The target is a DUF4296 domain-containing protein from Bacteroidota, possibly just one domain of it. Its site is a mostly helical surface where hydrophobic side chains lie among charged ones, and a 93-residue minibinder faces it with its second and third helices.

Target sequence: MKFISTFSSTLIFFIVSFNTMAQKEPTSKELEPLYRMYILSRCIYLGFDRDKVFDKDISFSVLNDITQYVTLNSHGRQLDSLVRLKLQSIPQSTIEEYEKKRAIILESILYCDSQELKKQVKEILKSPKKAI

Starting binder: SIKKAAEFKKQVDEAIEKLEELGLLENSFVRFLIKNATILVAHLGEVEKEIEELEAEGKDTEALQNARISHLISSVMIRFLINMLRGIIPRNS

Predicted starting complex, target first:
């Protein structure tokens, strides 16, 4: 619950800052690696079930900033769908919590660098940008 | 080596110098990348000190494991940000 409130407050702040600073949007070529970084961060965050290790980790500030670009382009649903599918594919035979966390990190890094994800992100970026 | 933060800081500073020479520091996306790279490099340095202190004290286990996880995640994110900054800098052009 607190993480949801924190994300909402941070997102509003960055939206206001983005609107006052940005004069042109990043290209699809520039967004592609950012979208893969979003996938990596979301896989780890959700795979760790929002473990308290992230309470003090500044990487969440970076994730919130990245989310701003994903939300602005209306691609968040499609990217989060890939995150859920990837997490479902990670073997759950690992019994010990630490080994499970190491497996999630490894699989997320491998997926982030994979040609599979690069192709999937490029296809998402071909979708029309939001018409909200 | 666990001293990745100094190397990453050098790489970020070098990218900033090149982007400044190209007149790109006012680009909002470039500023976003630099902001987050700078924040994460400083964070990584703090995590490296925490790891050294925990290892020297002989303290185990959850705190040291969490610090090592934070170090790994931050290192991966910093590499992405540096690669994105470098991707904006034209090669030999």
């Amino acid at each position: 619950m607190k993480f949801i409130s924190t994300f909402s407050s941070t997102l509003i702040f960055f939206i206001v800052s983005f609107n006052t600073m940005a004069q042109k949007e990043p290209t699809s070529k520039e967004l592609e690696p950012l979208y893969r970084m979003y996938i990596l961060s979301r896989c780890i965050y959700l795979g760790f079930d929002r473990d308290k290790v992230f309470d003090k980790d500044i990487s969440f500030s970076v994730l919130n900033d990245i989310t701003q670009y994903v939300t602005l382009n209306s691609h968040g649903r499609q990217l989060d769908s890939l995150v859920r599918l990837k997490l479902q594919s990670i073997p759950q035979s690992t019994i010990e919590e630490y080994e499970k966390k190491r497996a999630i990190i490894l699989e997320s890094i491998l997926y982030c660098d994979s040609q599979e994800l690069k192709k999937q992100v490029k296809e998402i970026l071909k979708s029309p940008k939001k018409a909200i | 080596s666990i001293k990745k933060a100094a190397e990453f800081k050098k790489q970020v500073d070098e990218a900033i110098e090149k982007l400044e020479e190209l007149g790109l520091l006012e680009n909002s996306f470039v500023r976003f990348l630099i902001k987050n790279a700078t924040i994460l490099v400083a964070h990584l340095g703090e995590v490296e000190k925490e790891i050294e202190e925990l290892e020297a004290e002989g303290k185990d286990t959850e705190a040291l494991q969490n610090a090592r996880i934070s170090h790994l995640i931050s290192s991966v994110m910093i590499r992405f940000l540096i690669n994105m900054l470098r991707g904006i800098i034209p090669r030999n052009s």

All structures and binding outcomes here are computed, and none has been measured. Each mutant is built on the best design so far, called the baseline, and compared with it. Mutations always refer to the binder.

## Mutant 1

What does F32→L + N36→V + N66→S + I73→L do to the starting design?

It brings a large predicted loss, and the baseline stays. In helix 2, binder F32 lies against target L34, D65, I66 and Y69, and N36 meets target V62. In helix 3, N66 touches target V53, and I73 meets target I44 and F54. The mutant cannot be placed reliably, so its contacts offer no explanation.

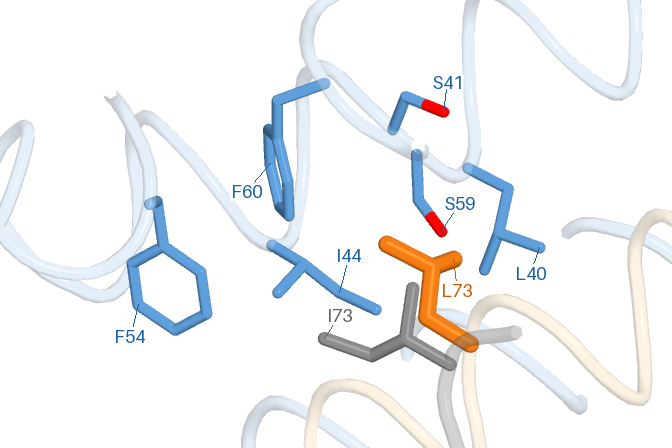
I73→L near target I44, F54 and F60, with the old side chain gray, the new one orange and target residues blue. Each close-up shows one of several predicted models, with close polar atoms joined by dashes; the discussion ignores those that don't recur across predictions.

## Mutant 2

How does F32→A + N36→R + I69→V + L81→F fare?

The model finds it much less likely to bind, and it is dropped. No dependable arrangement emerges. Alanine removes the ring at binder position 32, and valine shortens I69, which rests on target F48, Y98 and I105. Lost packing is plausible, but so is crowding from the larger residues facing target V62 and M37.

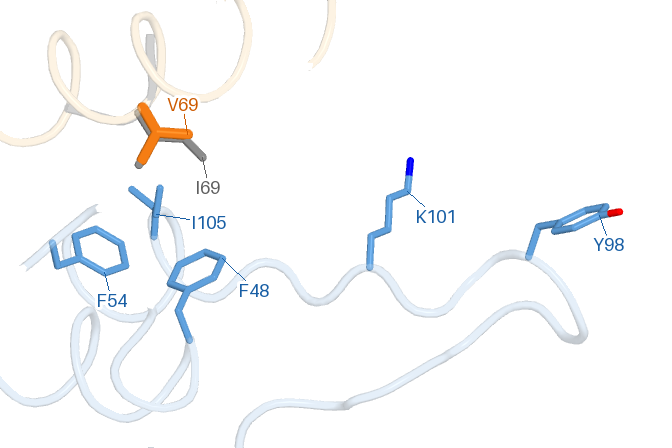
I69→V with target F48, Y98 and I105.

## Mutant 3

What follows from Q65→N + R68→G + I73→L + F80→K, all in helix 3?

The prediction is essentially unchanged, so the baseline stands. Binder K80 keeps the phenylalanine's contacts with target M37 and C112 and forms a salt bridge to target D113, but its positive charge sits near target R36. These effects may cancel. Binder N65 still touches target Y98, L73 moves from target I44 and F54 to S59 and F60, and position 68 has no steady partner either way.

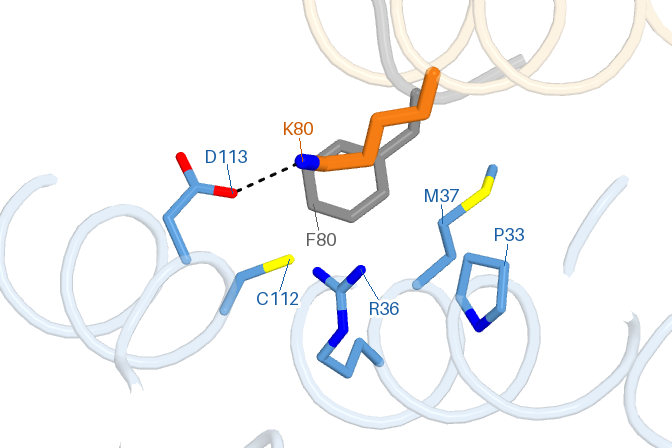
F80→K with target R36, M37, C112 and D113.

## Mutant 4

Does N36→L + Q65→L + F80→K + M84→L help or hurt?

It is expected to hurt badly and is discarded. Binder K80 makes the same contacts as in mutant 3, and L36 adds target D65 to V62. However, binder L65 leaves target Y98, and L84 keeps target P33 but loses L34. Binder I69, L72 and V76 also lose target F48, I105 and I109, respectively, suggesting that helix 3 sits less snugly.

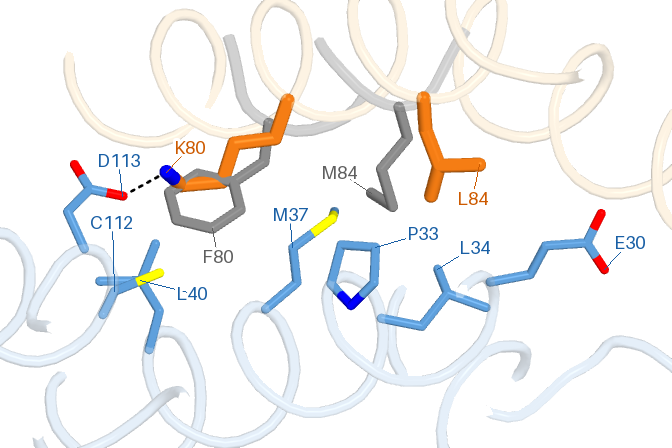
F80→K + M84→L with target P33, L34, M37 and D113.

## Mutant 5

What is the effect of S1→D + E17→K + Q65→N + F80→R?

This is a predicted gain, and it becomes the baseline. Binder R80 gives up the ring's packing on target R36 and C112, but keeps M37 and forms a salt bridge with D113. Its long stem and charged tip seem suited to this mixed patch. Binder N65 retains target Y98, positions 1 and 17 make no steady contact, and binder E26 gains a backbone hydrogen bond to target Q23. No mutation can be credited alone.

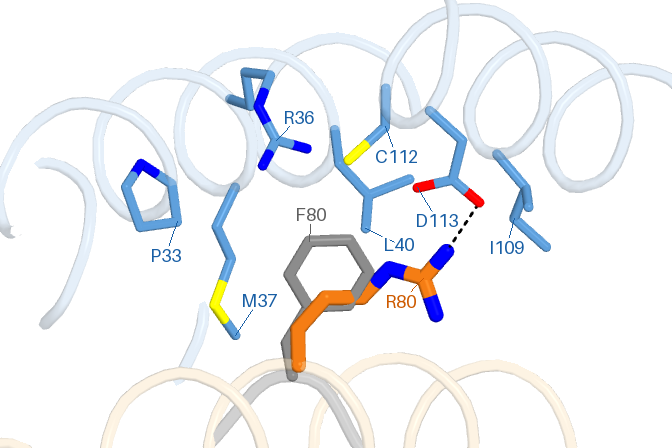
F80→R with target R36, M37 and D113.

## Mutant 6

Where does F32→T + I69→Y + L72→F + R80→Y land?

It scores far below the baseline in the model and is set aside. Binder T32 only grazes target D65 and Y69, where phenylalanine packed broadly. Binder Y80 hydrogen-bonds to target D113 but cannot form a salt bridge. Binder Y69 trades target F48 for K101 and bonds to the backbone of target Y98, while F72 reaches target I109 as binder V76 loses it. The new rings apparently do not repay these losses.

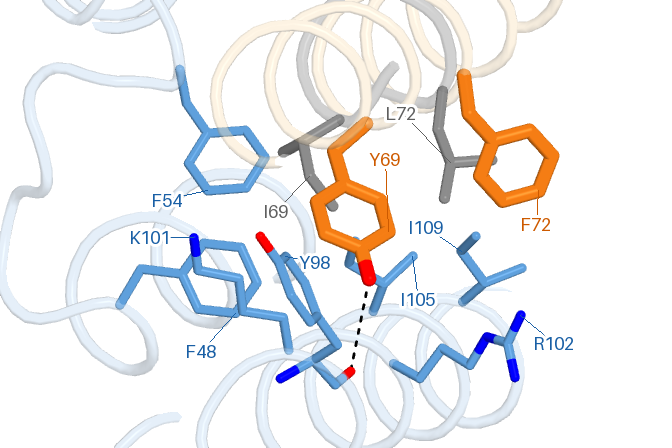
I69→Y + L72→F with target F48, Y98, I105 and I109.

## Mutant 7

What happens with I39→V + S70→N + I73→A + R80→D?

The modelled interface deteriorates sharply, leaving the baseline in place. Binder I73 packs against target I44, F60 and I105, whereas alanine scarcely reaches I44. Binder N70 loses serine's hydrogen bond to target D57, though V39 keeps target I58. The acidic D80 cannot pair with target D113, and binder R79 takes over that salt bridge, which hints that the spot favors positive charge.

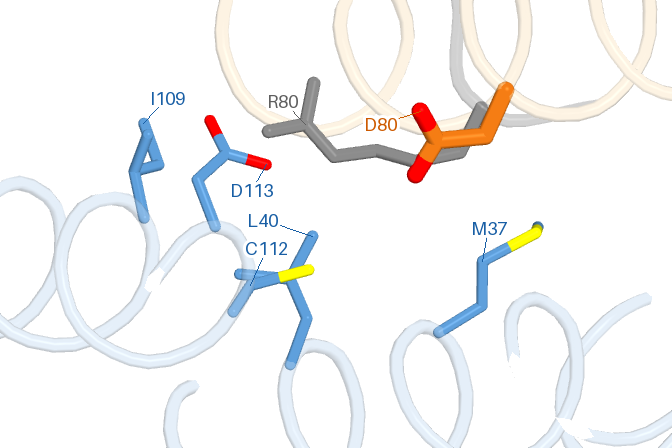
R80→D with target M37 and D113.

## Mutant 8

How does the model judge E26→D + L40→K + L81→R + I88→T?

Binding becomes far less likely by the model, and the mutant is not kept. Its position on the target is uncertain. In the baseline, binder L40 rests on target S59 and V62, and binder L81 on target M37, so burying charges there may be costly. Binder E26, in a loop, and I88, which merely brushes target E30, are more peripheral.

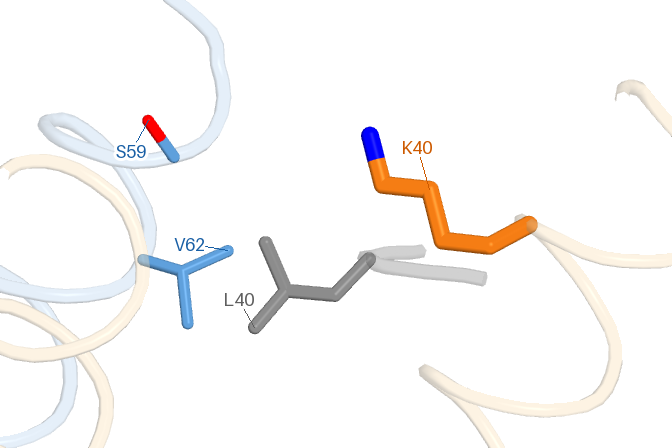
L40→K, laid onto the baseline's pose, with target S59 and V62.

## Mutant 9

What comes of E26→K + L72→F + I73→E + R80→I?

A large loss is predicted, so nothing carries forward. There is no trustworthy complex to inspect, but glutamate at binder position 73 would bring charge to hydrophobic target I44, F60 and I105. Isoleucine at 80 also rules out that residue's salt bridge to target D113. Either could contribute.

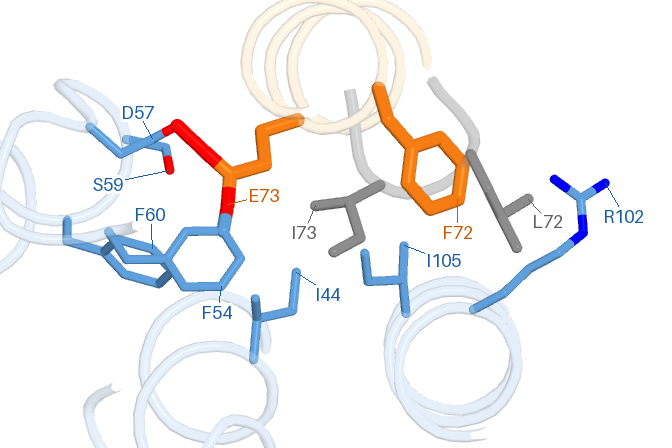
I73→E + L72→F with target I44, F60 and I105.

## Mutant 10

What does the pair I73→V + M77→G do?

It is expected to hurt greatly, and the baseline holds. Binder V73 keeps target I44 and F60 but no longer reaches I105. Glycine at 77 hardly meets target M37 and L63, which methionine packed against, and binder N65 and I69 both lose target Y98. The smaller residues probably leave the interface underfilled, and glycine may also destabilize helix 3.

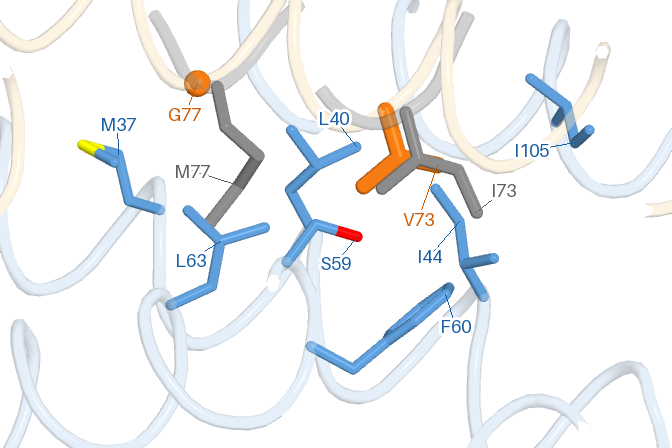
I73→V + M77→G with target M37, I44, F60 and L63.

## Mutant 11

How does H43→D + I69→A + S70→I + V76→Y compare?

Its predicted binding scores far below the baseline, which is retained. Binder positions 43 and 70 both lose their hydrogen bonds to target D57, as expected when an acid and a hydrocarbon replace donors. Binder A69 gives up target F48, F54 and Y98 and only skims I105. Binder Y76 gains packing and a hydrogen bond to target D113, but the binder shifts position, perhaps to accommodate the ring.

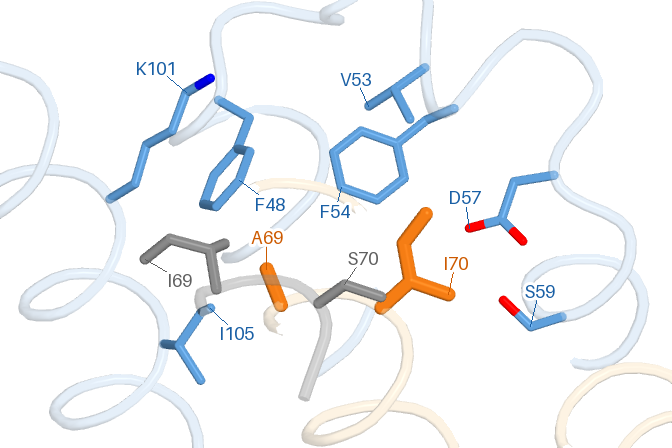
I69→A + S70→I with target F48, D57 and I105.

## Mutant 12

What is the result of F29→L + N65→A + I69→A + M84→A?

The modelled interface deteriorates severely, and these mutations are dropped. Binder L29 exchanges target P26 and Y69 for E30 and L34. The alanines give up target Y98 at binder position 65, most of the aromatic cluster's packing at 69, and target P33, L34 and M37 at 84. Both hydrogen bonds to target D57 vanish too, suggesting that the loosening spreads.

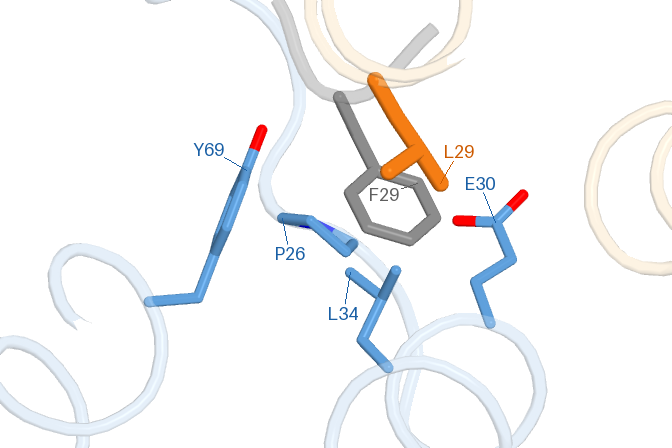
F29→L with target P26, E30, L34 and Y69.

## Mutant 13

Which way does E26→D + N27→S + R68→L + M77→Y move the prediction?

It gives a large predicted loss, with no change of baseline. The model settles on no reliable placement, so the cause is unclear. In the baseline, binder loop residues E26 and N27 hydrogen-bond to target Q23 and K24, and R68 brushes target Y98. Tyrosine at binder position 77 would bring a polar hydroxyl toward hydrophobic target M37 and L63.

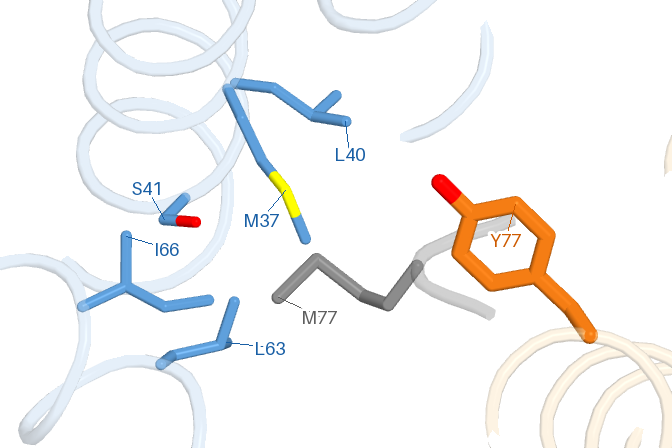
M77→Y, laid onto the baseline's pose, with target M37 and L63.

## Mutant 14

How does I34→V + H43→Y + E57→K + M77→F fare?

The modelled interface improves, making this the baseline. Binder F77 leaves target L63 but spreads across target M37, L40, S41, S59, F60 and V62, seemingly filling the hollow better than methionine. Binder Y43 keeps the hydrogen bond to target D57 and the contact with I58, and now packs on D57 too. Binder positions 34 and 57 have no steady partners, and the E26 bond to target Q23 disappears. The F77 packing is a likely contributor, but is not tested alone.

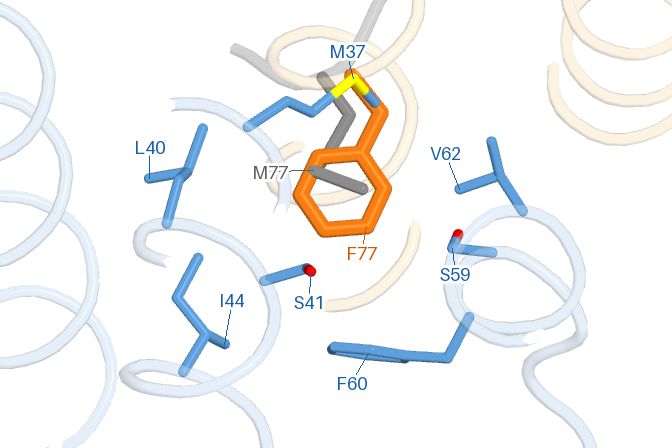
M77→F with target M37, L40, S41, S59, F60 and V62.

## Mutant 15

What follows from A42→L + N65→V + R68→P + F77→L?

By the model it is much less likely to bind, and it is discarded. No convincing complex forms. Leucine may underfill the hollow occupied by binder F77, but proline at 68 could equally disrupt helix 3, where binder N65 and R68 lean on target Y98. Binder A42 has no steady contact to lose.

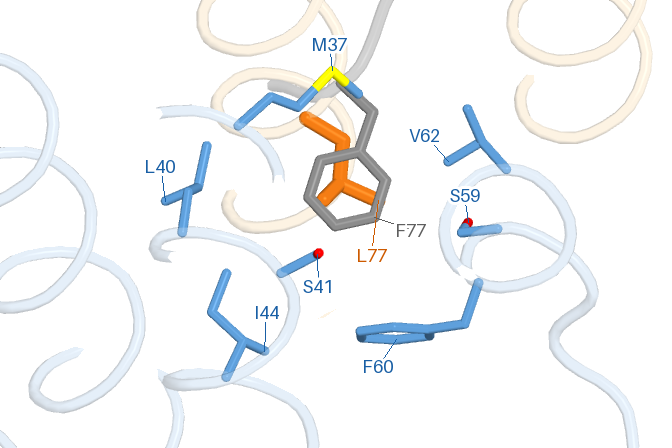
F77→L, laid onto the baseline's pose, with target M37, L40 and F60.

## Mutant 16

What does F32→M + R79→A do?

It is expected to help and becomes the baseline. Binder M32 keeps target L34, D65 and Y69 while releasing I66, and nearby binder F29 gains target L34. Position 79 has no steady contact before or after. Flexible methionine may let its neighbor settle, but the contacts do not clearly explain the gain or separate the mutations.

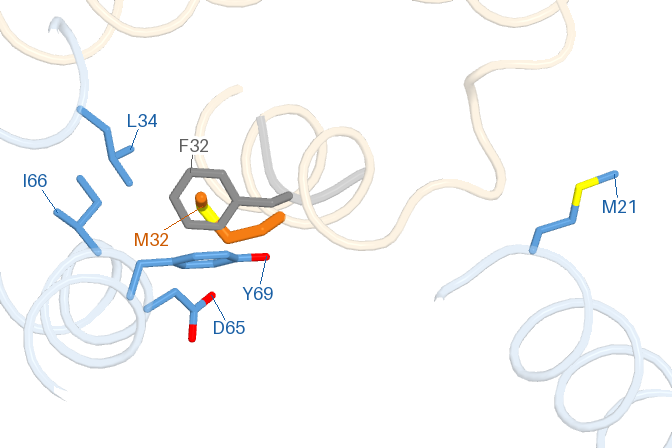
F32→M with target L34, D65, I66 and Y69.

## What the target wants

Mutant 16 is the best design overall, with a large predicted gain over the start and a confidently modelled interface. It carries the mutations of mutants 5, 14 and 16.

Final binder: DIKKAAEFKKQVDEAIKKLEELGLLENSFVRMLVKNATILVAYLGEVEKEIEELEAKGKDTEALNNARISHLISSVFIARLINMLRGIIPRNS

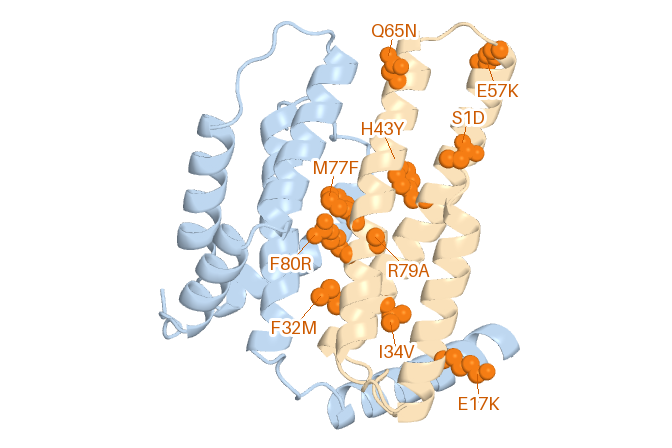
The final complex, with the target pale blue, the binder pale orange and side chains that differ from the start as orange spheres.

The predictions favor a well-filled hydrophobic strip along binder helix 3. I69, L72, I73 and V76 cover target I44, F48, Y98, I105 and I109, while F77, L81 and M84 gather around target M37. At the start of helix 2, binder F29 and M32 cover target L34 and Y69.

They also favor matched polar partners: hydrogen-bond donors at binder positions 43 and 70 for target D57, binder K35 and N36 for target D65, and arginine at 80 for target D113, despite target R36 nearby.

They disfavor designs that shrink binder positions 69, 73, 77 or 84, put charge at 40, 73 or 81, remove the donors to target D57, or introduce proline into helix 3. Because every mutant combines several mutations, these preferences are inferences from groups of changes.